# Substitutions in an antibody Fv modelled against SepF

The target is the archaeal cell division protein SepF: MFGFFSRKKEEENEKENKEKETEEFQRENKEIIALSVSSKEDLKEALDEFKKGIPTLIGLQGFKKNGLGTTKSLVEELLSFTKKRRGNILGVGKDYLLLTPEHYTLRVQEF

The starting Fv, numbered sequentially along each of its heavy and light chains: VH: EVQLQESGPSLVKPSQTLSLTCSVTGDSVTDDSWSWIRKFPGNKLEYMGYIDVDGHTFYHPSLKSRISITRDTSKNQYYLQLNSVTTEDTATYYCASSSKLVWGAGTTVTVSS VL: DIVLTQSPATLSVTPGDSVSLSCRASQSVSFSLHWYQQKSHESPRLLIKYATFLASGIPSRFSGSGSGTDFTLSINSVETEDFGMYFCQQDYQKTETFGGGTKLEIK

The two are predicted to dock like this:
């Protein structure tokens, strides 16, 4: 669901930005994408968004439930993928992973 | 199975530029982030920097005025240049894959008159 | 820079002993901590990646544990080929850093 909205939003933002560039000054629209990964296609979609330089929050419950592999094997694949692009991964609770692109600094502060 | 091999001079004079080559086999130089790391006498390791899949570089702040990392996709190689070397740059130099965590065998460079 | 402190500096054991090597980070590196073995004049050999993942081709007597700041490499029943230098690496930050190493030697 979330990945679907991100693609549509990207197309709409491109059209909107062209219109606004001629009329007013506005801040660049930035995105963070949240996806539940319940299939191999969902995983590919999440990785494709990350490759675009978009911070990506991945929900893991569907992955575990649908037998796509172990959580450990998924994390290992994501670590290799993100390191090629000098990104980072942060666990958020038990059920989420946050993938950050290279141009983001990941700071973890105690609560 | 990625393999990396360093090559270059074993002796460099102070104030000259150290130039090293890393030859990569078993992977494309455009398909990973590639690092240079050196080990000083006394076994201390220092991370020098990387070049990533998009050709973007990062250099350790202590070296940023002297270091350059580049790549040649047609030769499947990447390179280290370190300018204005001193005897403090005497070390064994390694190239490494960042995602696979595989290192070359290393090449020892002595900086001496 | 994140400082990685390894202890002990030297560990003398008899083959068959089980040992634990420590790597402590000066601030959290999450799971981005890797363990290597290096013998004289050889490339470092990856043992454990991301704190707990056994590298391909590495015997199961090697294992890793920990996260954040405190990490352990364990060798169950040391074999003669296991003697050598062991070091940890963090790549949580772009300024990657390395531990000073633990020398595993025969008693």
């Amino acid at each position: 669901m979330f990945g679907f909205f991100s693609r549509k939003k990207e197309e709409e933002n491109e059209k909107e930005n062209k219109e606004k560039e001629t009329e007013e000054f506005q801040r660049e629209n930035k995105e963070i994408i949240a996806l539940s990964v319940s299939s191999k296609e969902d995983l590919k979609e999440a990785l494709d968004e990350f490759k675009k330089g978009i911070p990506t929050l991945i929900g893991l419950q569907g992955f575990k439930k649908n037998g796509l592999g172990t959580t450990k094997s998924l994390v290992e694949e994501l670590l290799s993928f993100t390191k090629k692009r000098r990104g980072n991964i942060l666990g958020v609770g038990k059920d989420y992973l946050l993938l950050t692109p290279e141009h983001y600094t990941l700071r973890v502060q105690e609560f | 199975e990625v393999q990396l091999q360093e090559s270059g001079p074993s002796l460099v004079k102070p104030s000259q530029t150290l130039s090293l080559t890393c030859s990569v086999t078993g992977d494309s130089v455009t398909d990973d982030s590639w690092s240079w790391i050196r080990k000083f006498p006394g076994n201390k390791l220092e991370y020098m920097g990387y070049i990533d899949v998009d050709g973007h570089t990062f250099y350790h702040p202590s070296l940023k005025s002297r270091i350059s990392i580049t790549r040649d996709t047609s030769k499947n190689q990447y390179y280290l240049q370190l300018n204005s070397v001193t005897t403090e740059d005497t070390a064994t130099y390694y190239c490494a894959s960042s995602s696979k965590l595989v290192w070359g065998a290393g090449t020892t460079v002595t900086v001496s008159s | 820079d994140i400082v990685l402190t390894q202890s002990p500096a030297t560990l003398s054991v008899t083959p068959g002993d089980s040992v634990s090597l420590s790597c402590r980070a000066s601030q959290s590196v999450s799971f981005s901590l890797h363990w290597y073995q290096q013998k004289s004049h050889e490339s470092p050999r990856l043992l454990i990646k991301y704190a707990t993942f056994l590298a391909s081709g590495i015997p199961s007597r090697f294992s890793g544990s920990g996260s954040g700041t405190d990490f352990t490499l364990s060798i169950n029943s040391v074999e003669t080929e296991d003697f050598g230098m062991y070091f940890c690496q963090q790549d949580y930050q772009k300024t990657e850093t390395f531990g000073g190493g633990t020398k595993l030697e025969i008693k």

Every structure and effect described here is a computational prediction, with no experiment to confirm it.

## Heavy H56N

Heavy His56, in CDR-H2, only grazes Glu102 of the target. H56N is expected to leave binding about where it is. The asparagine makes no lasting contact with SepF, and heavy Tyr50 loses its hydrogen bond to target Glu102, apparently at little cost in this background. The starting design remains the current lead.

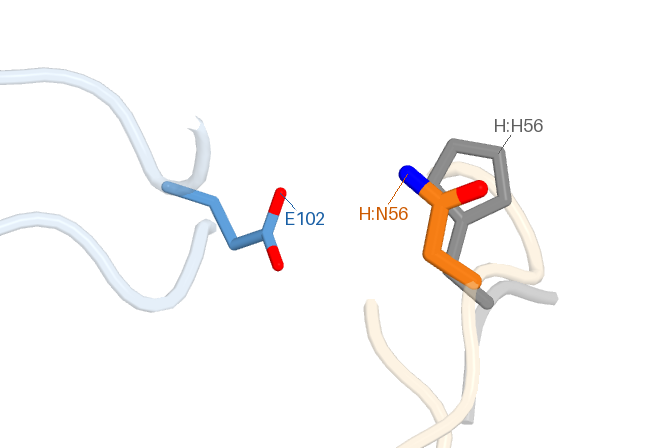
Heavy H56N near target Glu102, with the old side chain in gray, the new one in orange and target residues in blue. In every panel, a dashed line is a polar contact in that particular model; the description keeps to bonds found in a majority of the models.

## Light K49H

Light Lys49 is a framework residue that lies against target Glu76 and forms a salt bridge with it. In this model, K49H appears to leave the Fv no better or worse at binding SepF. Histidine still rests on the glutamate and makes a hydrogen bond in place of the ion pair, which suggests that a polar partner is enough here. The current lead keeps its lysine.

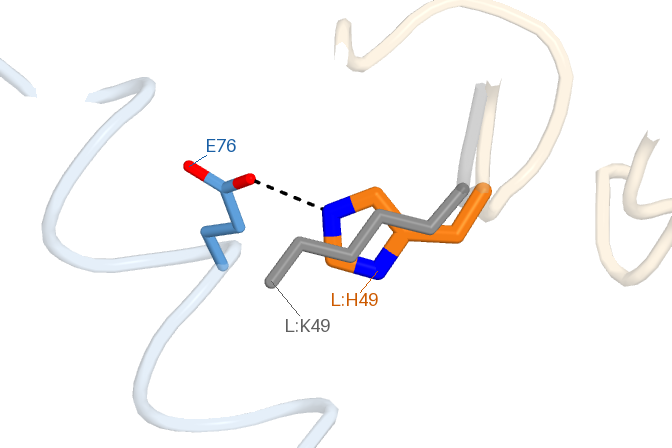
Light K49H beside target Glu76.

## Light F53T

Light Phe53, in CDR-L2, lays its ring across target Lys72 and Glu76. In the F53T mutant, the predicted hold on the target is essentially unchanged. Threonine touches the same residues and adds a hydrogen bond to Glu76, so either the ring contributes little or the polar contact makes up for it. The substitution is not carried forward.

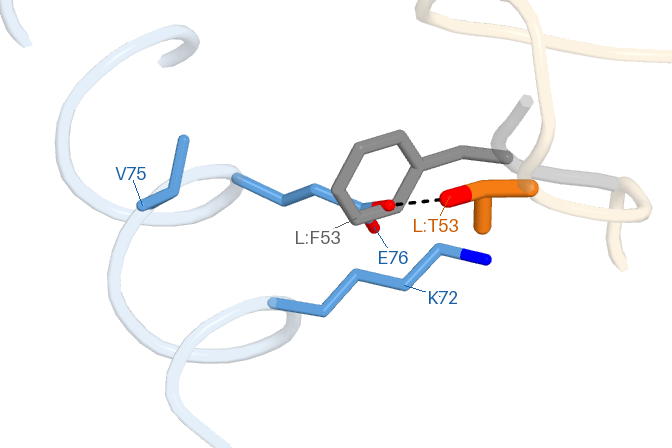
Light F53T with target Lys72, Val75 and Glu76.

## Light F53Y

F53Y adds a hydroxyl to that same light-chain ring over target Lys72 and Glu76. By the calculation, it appears to be neutral. Tyrosine keeps those contacts and also reaches target Val75, but a little extra coverage of this helix seems to count for little. Phenylalanine stays.

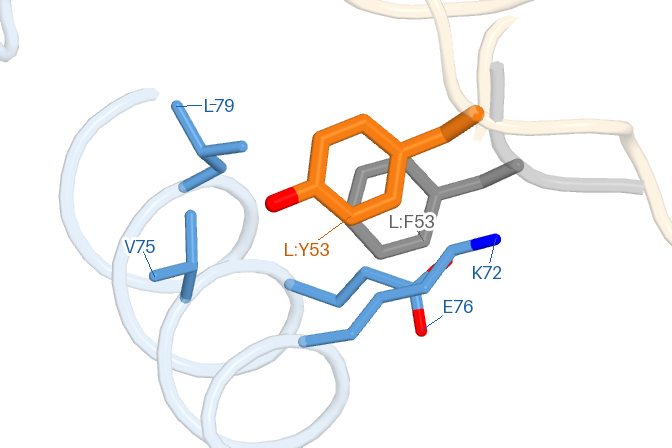
Light F53Y with target Lys72, Val75, Glu76 and Leu79.

## Heavy D52N

Heavy Asp52, in CDR-H2, holds its carboxylate close to that of target Glu102. With D52N, the Fv is predicted to bind more strongly than the current lead, and this mutant takes its place.

Asn52 hydrogen-bonds to target Glu102 and sits against target Arg86. Heavy His56 now bonds to Glu102 as well, although light Lys94 loses its salt bridge there. The likely explanation is that an amide of nearly the same shape removes the repulsion and gives the glutamate a hydrogen-bond donor.

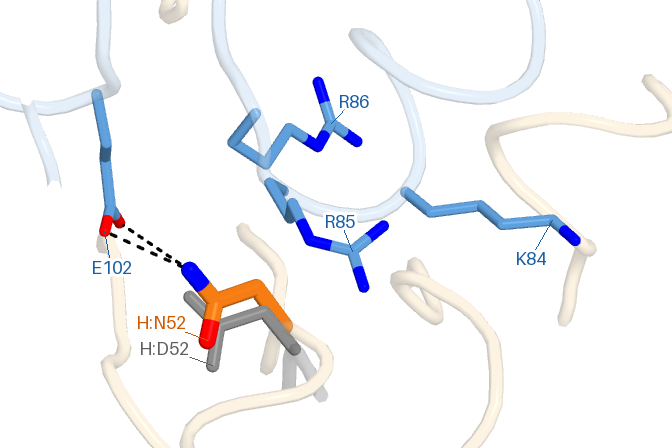
Heavy D52N among target Lys84, Arg85, Arg86 and Glu102.

## Heavy D32A

Heavy Asp32, in CDR-H1, makes only marginal contact with target Lys84. D32A is expected to weaken binding, and it is dropped. Alanine is just as peripheral, while heavy Ser98 comes away from target Lys83 and heavy Ser99 from target Ser80. Light Tyr50 gains contact with Lys83, and heavy Lys100 no longer sits near Lys84. The direct contacts do not explain the loss, though the aspartate may support the loop or attract this basic stretch of SepF from a distance.

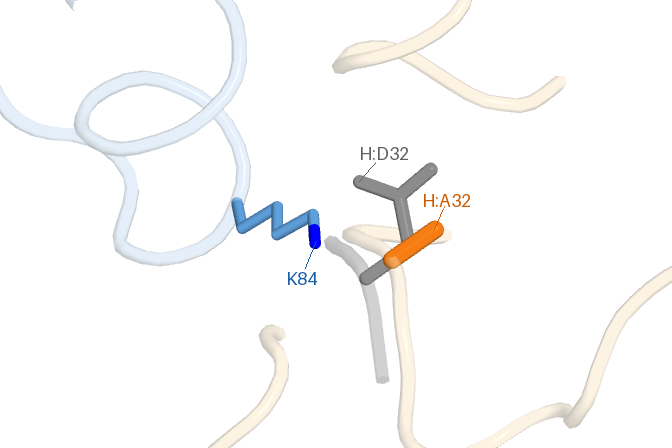
Heavy D32A near target Lys84.

## Heavy S99P

Heavy Ser99, in CDR-H3, nestles against Ser80, Lys83 and Lys84 on the target helix. As modelled, S99P leaves the Fv worse at binding, so serine is retained.

Proline covers the same residues, and the light chain even picks up contacts with target Lys83 and Asn88. However, neighbouring heavy Ser98 loses its contact with Lys83 and its hydrogen bond to target Arg86. Proline restricts the backbone and lacks an amide hydrogen, so it probably disturbs the loop shape that presents Ser98.

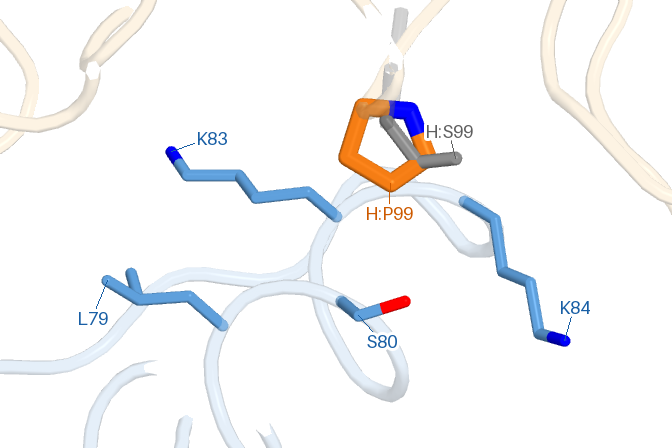
Heavy S99P against target Leu79, Ser80, Lys83 and Lys84.

## Light F53Y, revisited

In the current lead, which carries heavy D52N, light Phe53 touches target Lys72, Val75 and Glu76. With F53Y made here, the computed grip on SepF is again about the same. This time tyrosine misses Val75, while light Lys49 gains contact with Glu76. The position looks tolerant in either background, and it stays as it is.

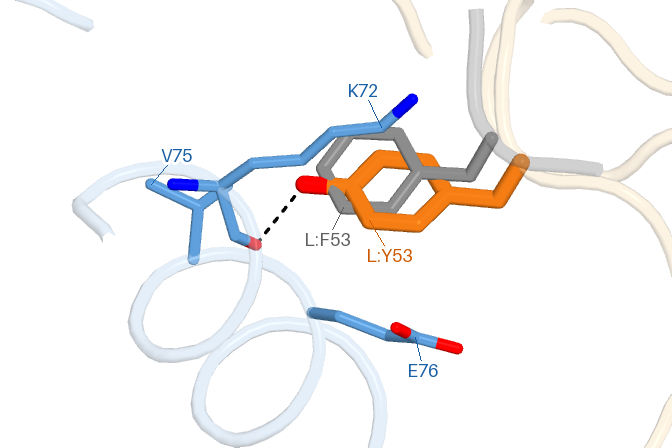
Light F53Y alongside target Lys72, Val75 and Glu76.

## Light Y50F

Light Tyr50, in CDR-L2, rests on target Leu79, and Y50F takes away its hydroxyl. The prediction suggests a neutral change, which is not adopted. Phenylalanine stays on the leucine and also meets target Lys83, so the ring probably does the useful work. The heavy chain meanwhile gains hydrogen bonds to the backbone of target Lys84 and Arg85, but loses some packing on Lys84 and the bond from heavy Ser35 to target Arg86.

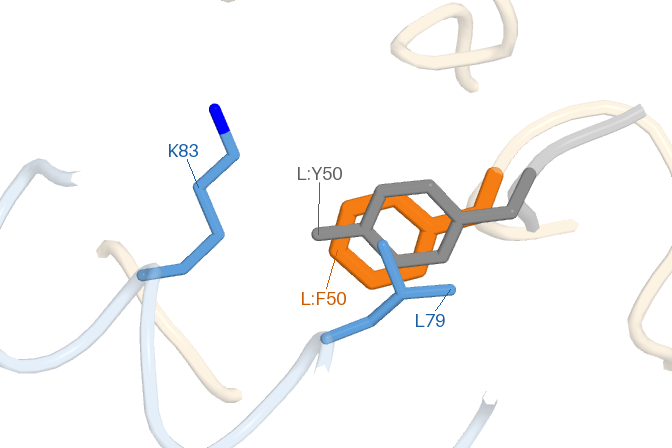
Light Y50F with target Leu79 and Lys83.

## Heavy S35G

Heavy Ser35, in CDR-H1, hydrogen-bonds to target Arg86. The S35G mutant is predicted to bind about as strongly as the current lead, which stands. Glycine has no persistent contact with SepF, and heavy Ser99 slips off target Ser80. The serine's bond seems dispensable, perhaps because the arginine has other partners, including heavy Ser98 and light Glu96.

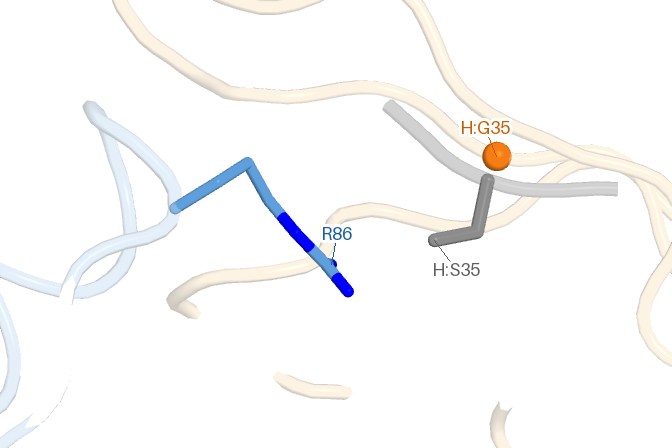
Heavy S35G near target Arg86.

## Light Y92I

Light Tyr92, in CDR-L3, makes a backbone hydrogen bond to target Asn88 and leans on target Leu106. Y92I is expected to improve binding, and it joins heavy D52N in the current lead.

Isoleucine preserves both interactions, and light Ser28 in CDR-L1 now reaches target Val108. The contacts at position 92 alone do not account for the gain. A compact aliphatic side chain may suit the leucine while letting the neighbouring loop settle closer to SepF.

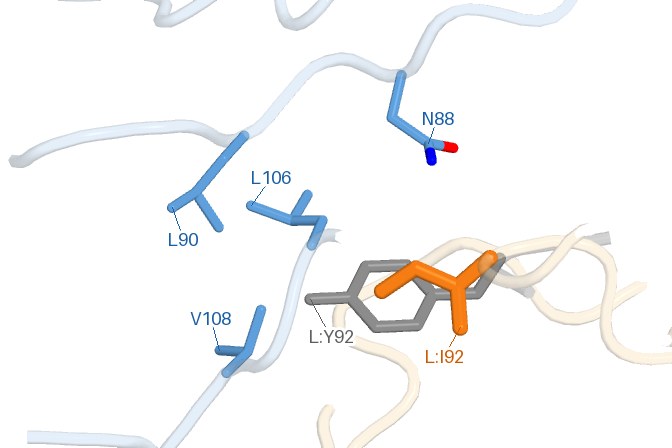
Light Y92I with target Asn88, Leu90, Leu106 and Val108.

## Light K94R

Light Lys94, also in CDR-L3, lies along target Glu102 and hydrogen-bonds to its backbone. In the model, K94R seems to make the Fv neither a better nor a worse binder, and lysine is kept. Arginine only brushes target Arg86 and Glu102. The lysine's particular hydrogen bond therefore looks unnecessary, at least when a long, positive side chain remains.

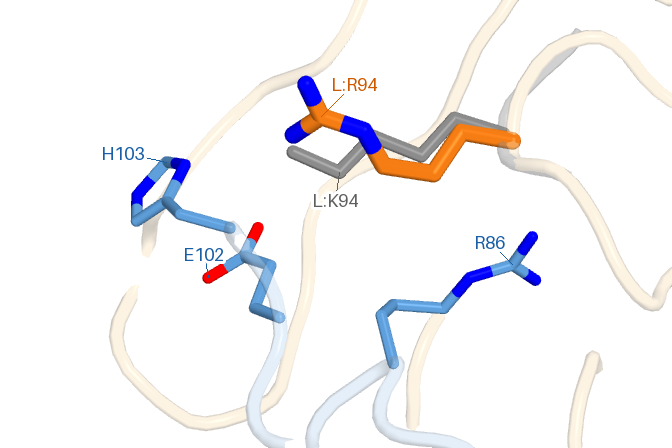
Light K94R near target Arg86, Glu102 and His103.

## Light Q93S

Next door, light Gln93 has no consistent contact with SepF. In the Q93S mutant, predicted binding is much as before. Serine makes only a glancing contact with target Arg86, as one might expect of a position that contributes little to the interface. The current lead is unchanged.

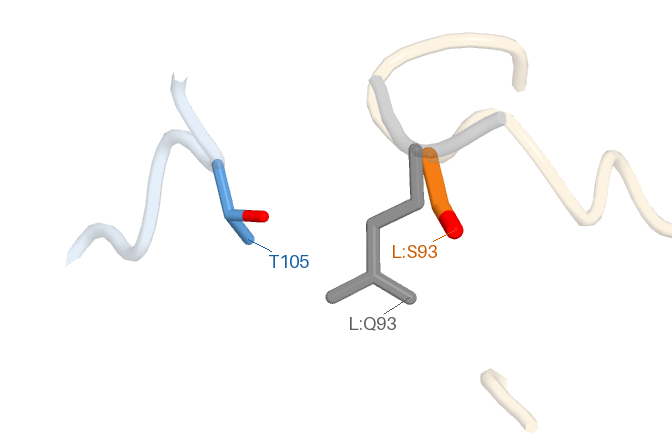
Light Q93S with target Thr105.

## Light D91F

Light Asp91, in CDR-L3, engages target Lys83 through a salt bridge and a backbone hydrogen bond. According to the calculation, D91F compromises binding severely, and it is discarded.

Phenylalanine makes neither interaction and merely skims target Lys83 and Asn88. The heavy chain suffers too: its Val53 loses a main-chain hydrogen bond with target Lys84, its His56 loses packing against target Glu102, and its Ser99 leaves Lys83. Most likely, the bulky ring both deprives the lysine of its countercharge and unsettles the wider fit.

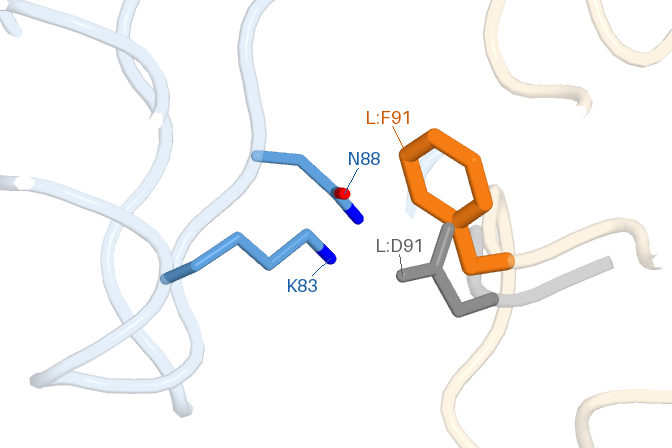
Light D91F beside target Lys83 and Asn88.

## Light K94V

K94V puts a short, branched hydrophobic residue in place of light Lys94, which lies against target Glu102. This mutant is predicted to bind far more weakly than the current lead and is not kept. The Fv adopts a different pose, with valine against target Arg85 and Arg86. Since arginine is tolerated here, length, positive charge or both probably help maintain the original orientation, though these mutants cannot separate the two properties.

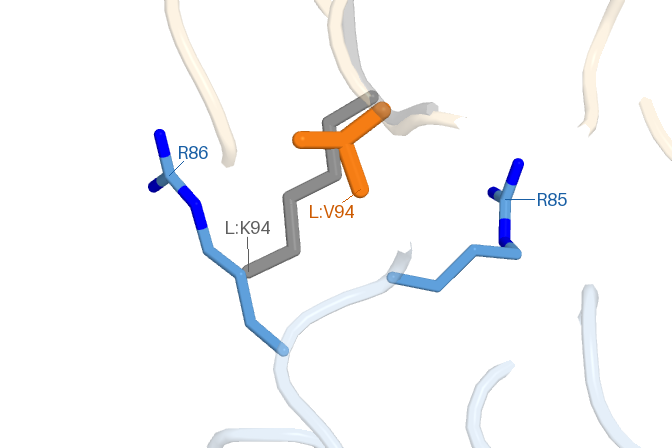
Light K94V with target Arg85 and Arg86, the old binder superposed on the new pose.

## Heavy Y50H

Heavy Tyr50, in CDR-H2, presses against target Arg86 and hydrogen-bonds to target Glu102. Y50H is expected to reduce affinity, so tyrosine stays.

Histidine makes the same kinds of contact, but its surroundings shift. Heavy His56 loses its hydrogen bond to Glu102, and main-chain bonding to target Lys84 passes from heavy Val53 to heavy Ser33. Perhaps the smaller ring can reach both partners only at some cost to its neighbours.

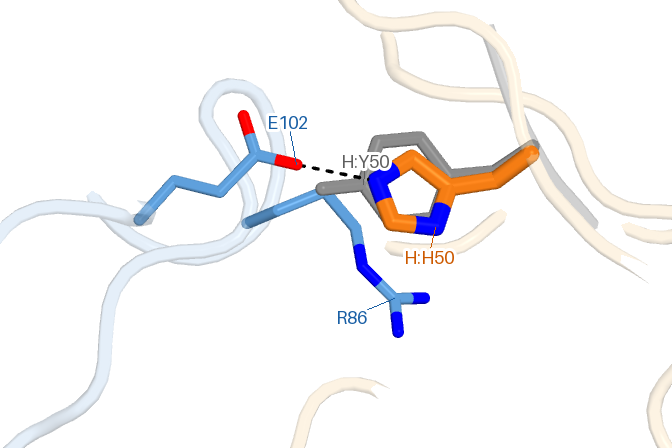
Heavy Y50H with target Arg86 and Glu102.

## Light F31I

Light Phe31, in CDR-L1, sits on target Leu79. F31I appears to leave the modelled Fv about equally good at binding, and it is not taken forward. Isoleucine hardly reaches the leucine, but light Tyr50 also covers that residue, which may be why the looser contact is tolerated.

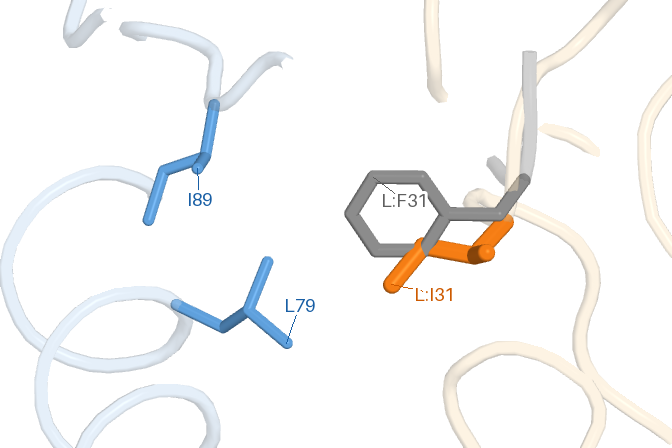
Light F31I near target Leu79 and Ile89.

## Heavy Y50E

Y50E replaces heavy Tyr50, which spans target Arg86 and Glu102, with an acid. In this mutant, the predicted hold on SepF is far weaker, and the current lead stands.

Glutamate touches Arg86 and forms a salt bridge with it, but the hydrogen bond to Glu102 is gone. Heavy Ser33 and Ser98 lose their interactions with the arginine, although heavy Phe58 gains one. The new charge may draw Arg86 away from its partners while repelling Glu102. Together with Y50H, this suggests that the site prefers tyrosine's long, neutral aromatic side chain.

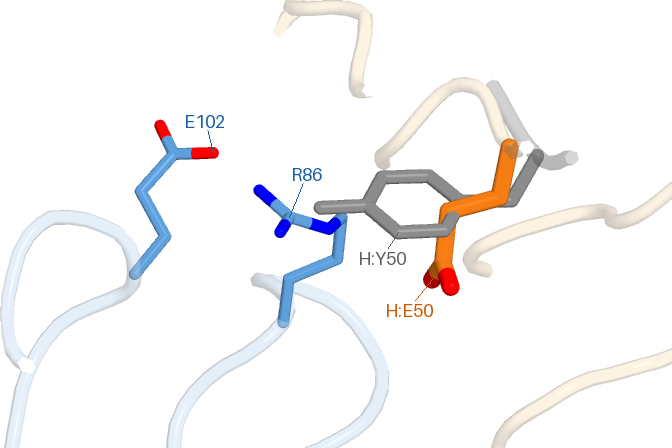
Heavy Y50E with target Arg86 and Glu102.

## The Fv with heavy D52N and light Y92I

The best design overall carries heavy D52N and light Y92I. It is predicted to bind far better than the starting Fv, and its interface is modelled with confidence.

Its sequence is: VH: EVQLQESGPSLVKPSQTLSLTCSVTGDSVTDDSWSWIRKFPGNKLEYMGYINVDGHTFYHPSLKSRISITRDTSKNQYYLQLNSVTTEDTATYYCASSSKLVWGAGTTVTVSS VL: DIVLTQSPATLSVTPGDSVSLSCRASQSVSFSLHWYQQKSHESPRLLIKYATFLASGIPSRFSGSGSGTDFTLSINSVETEDFGMYFCQQDIQKTETFGGGTKLEIK

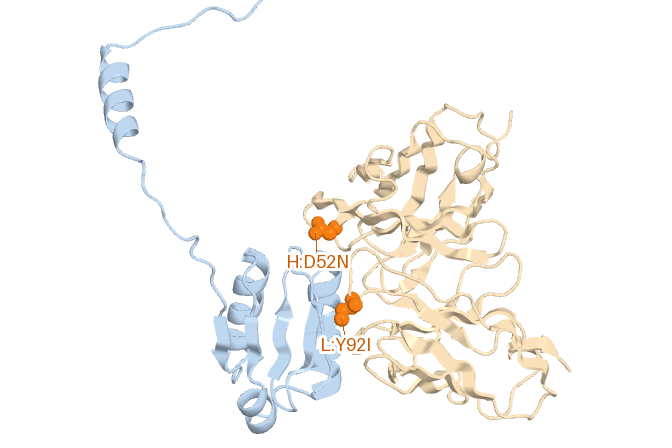
The whole final complex, with SepF in pale blue, the Fv in pale orange and the side chains of heavy D52N and light Y92I as orange spheres.

## What SepF wants from a binder

The predictions favor an interface built around the target's basic stretch from Lys83 to Arg86 and the nearby Glu102. Acids at light 91 and light 96 pair with Lys83 and Arg86 respectively, though only the former is tested by substitution. Around Glu102, the preference is for neutral hydrogen-bond donors, tyrosine at heavy 50 and asparagine at heavy 52, with a long basic residue at light 94. Against target Leu106, isoleucine at light 92 is favored over tyrosine.

The models argue against acids at heavy 50 or 52, even where a new salt bridge forms. They also disfavor histidine at heavy 50, alanine in place of heavy Asp32, proline at heavy 99, phenylalanine at light 91 and valine at light 94. Light 31, 49, 50, 53 and 93 and heavy 35 accept the substitutions tried without predicted gain. So does heavy 56, but it is tested only before His56 gains its hydrogen bond to target Glu102.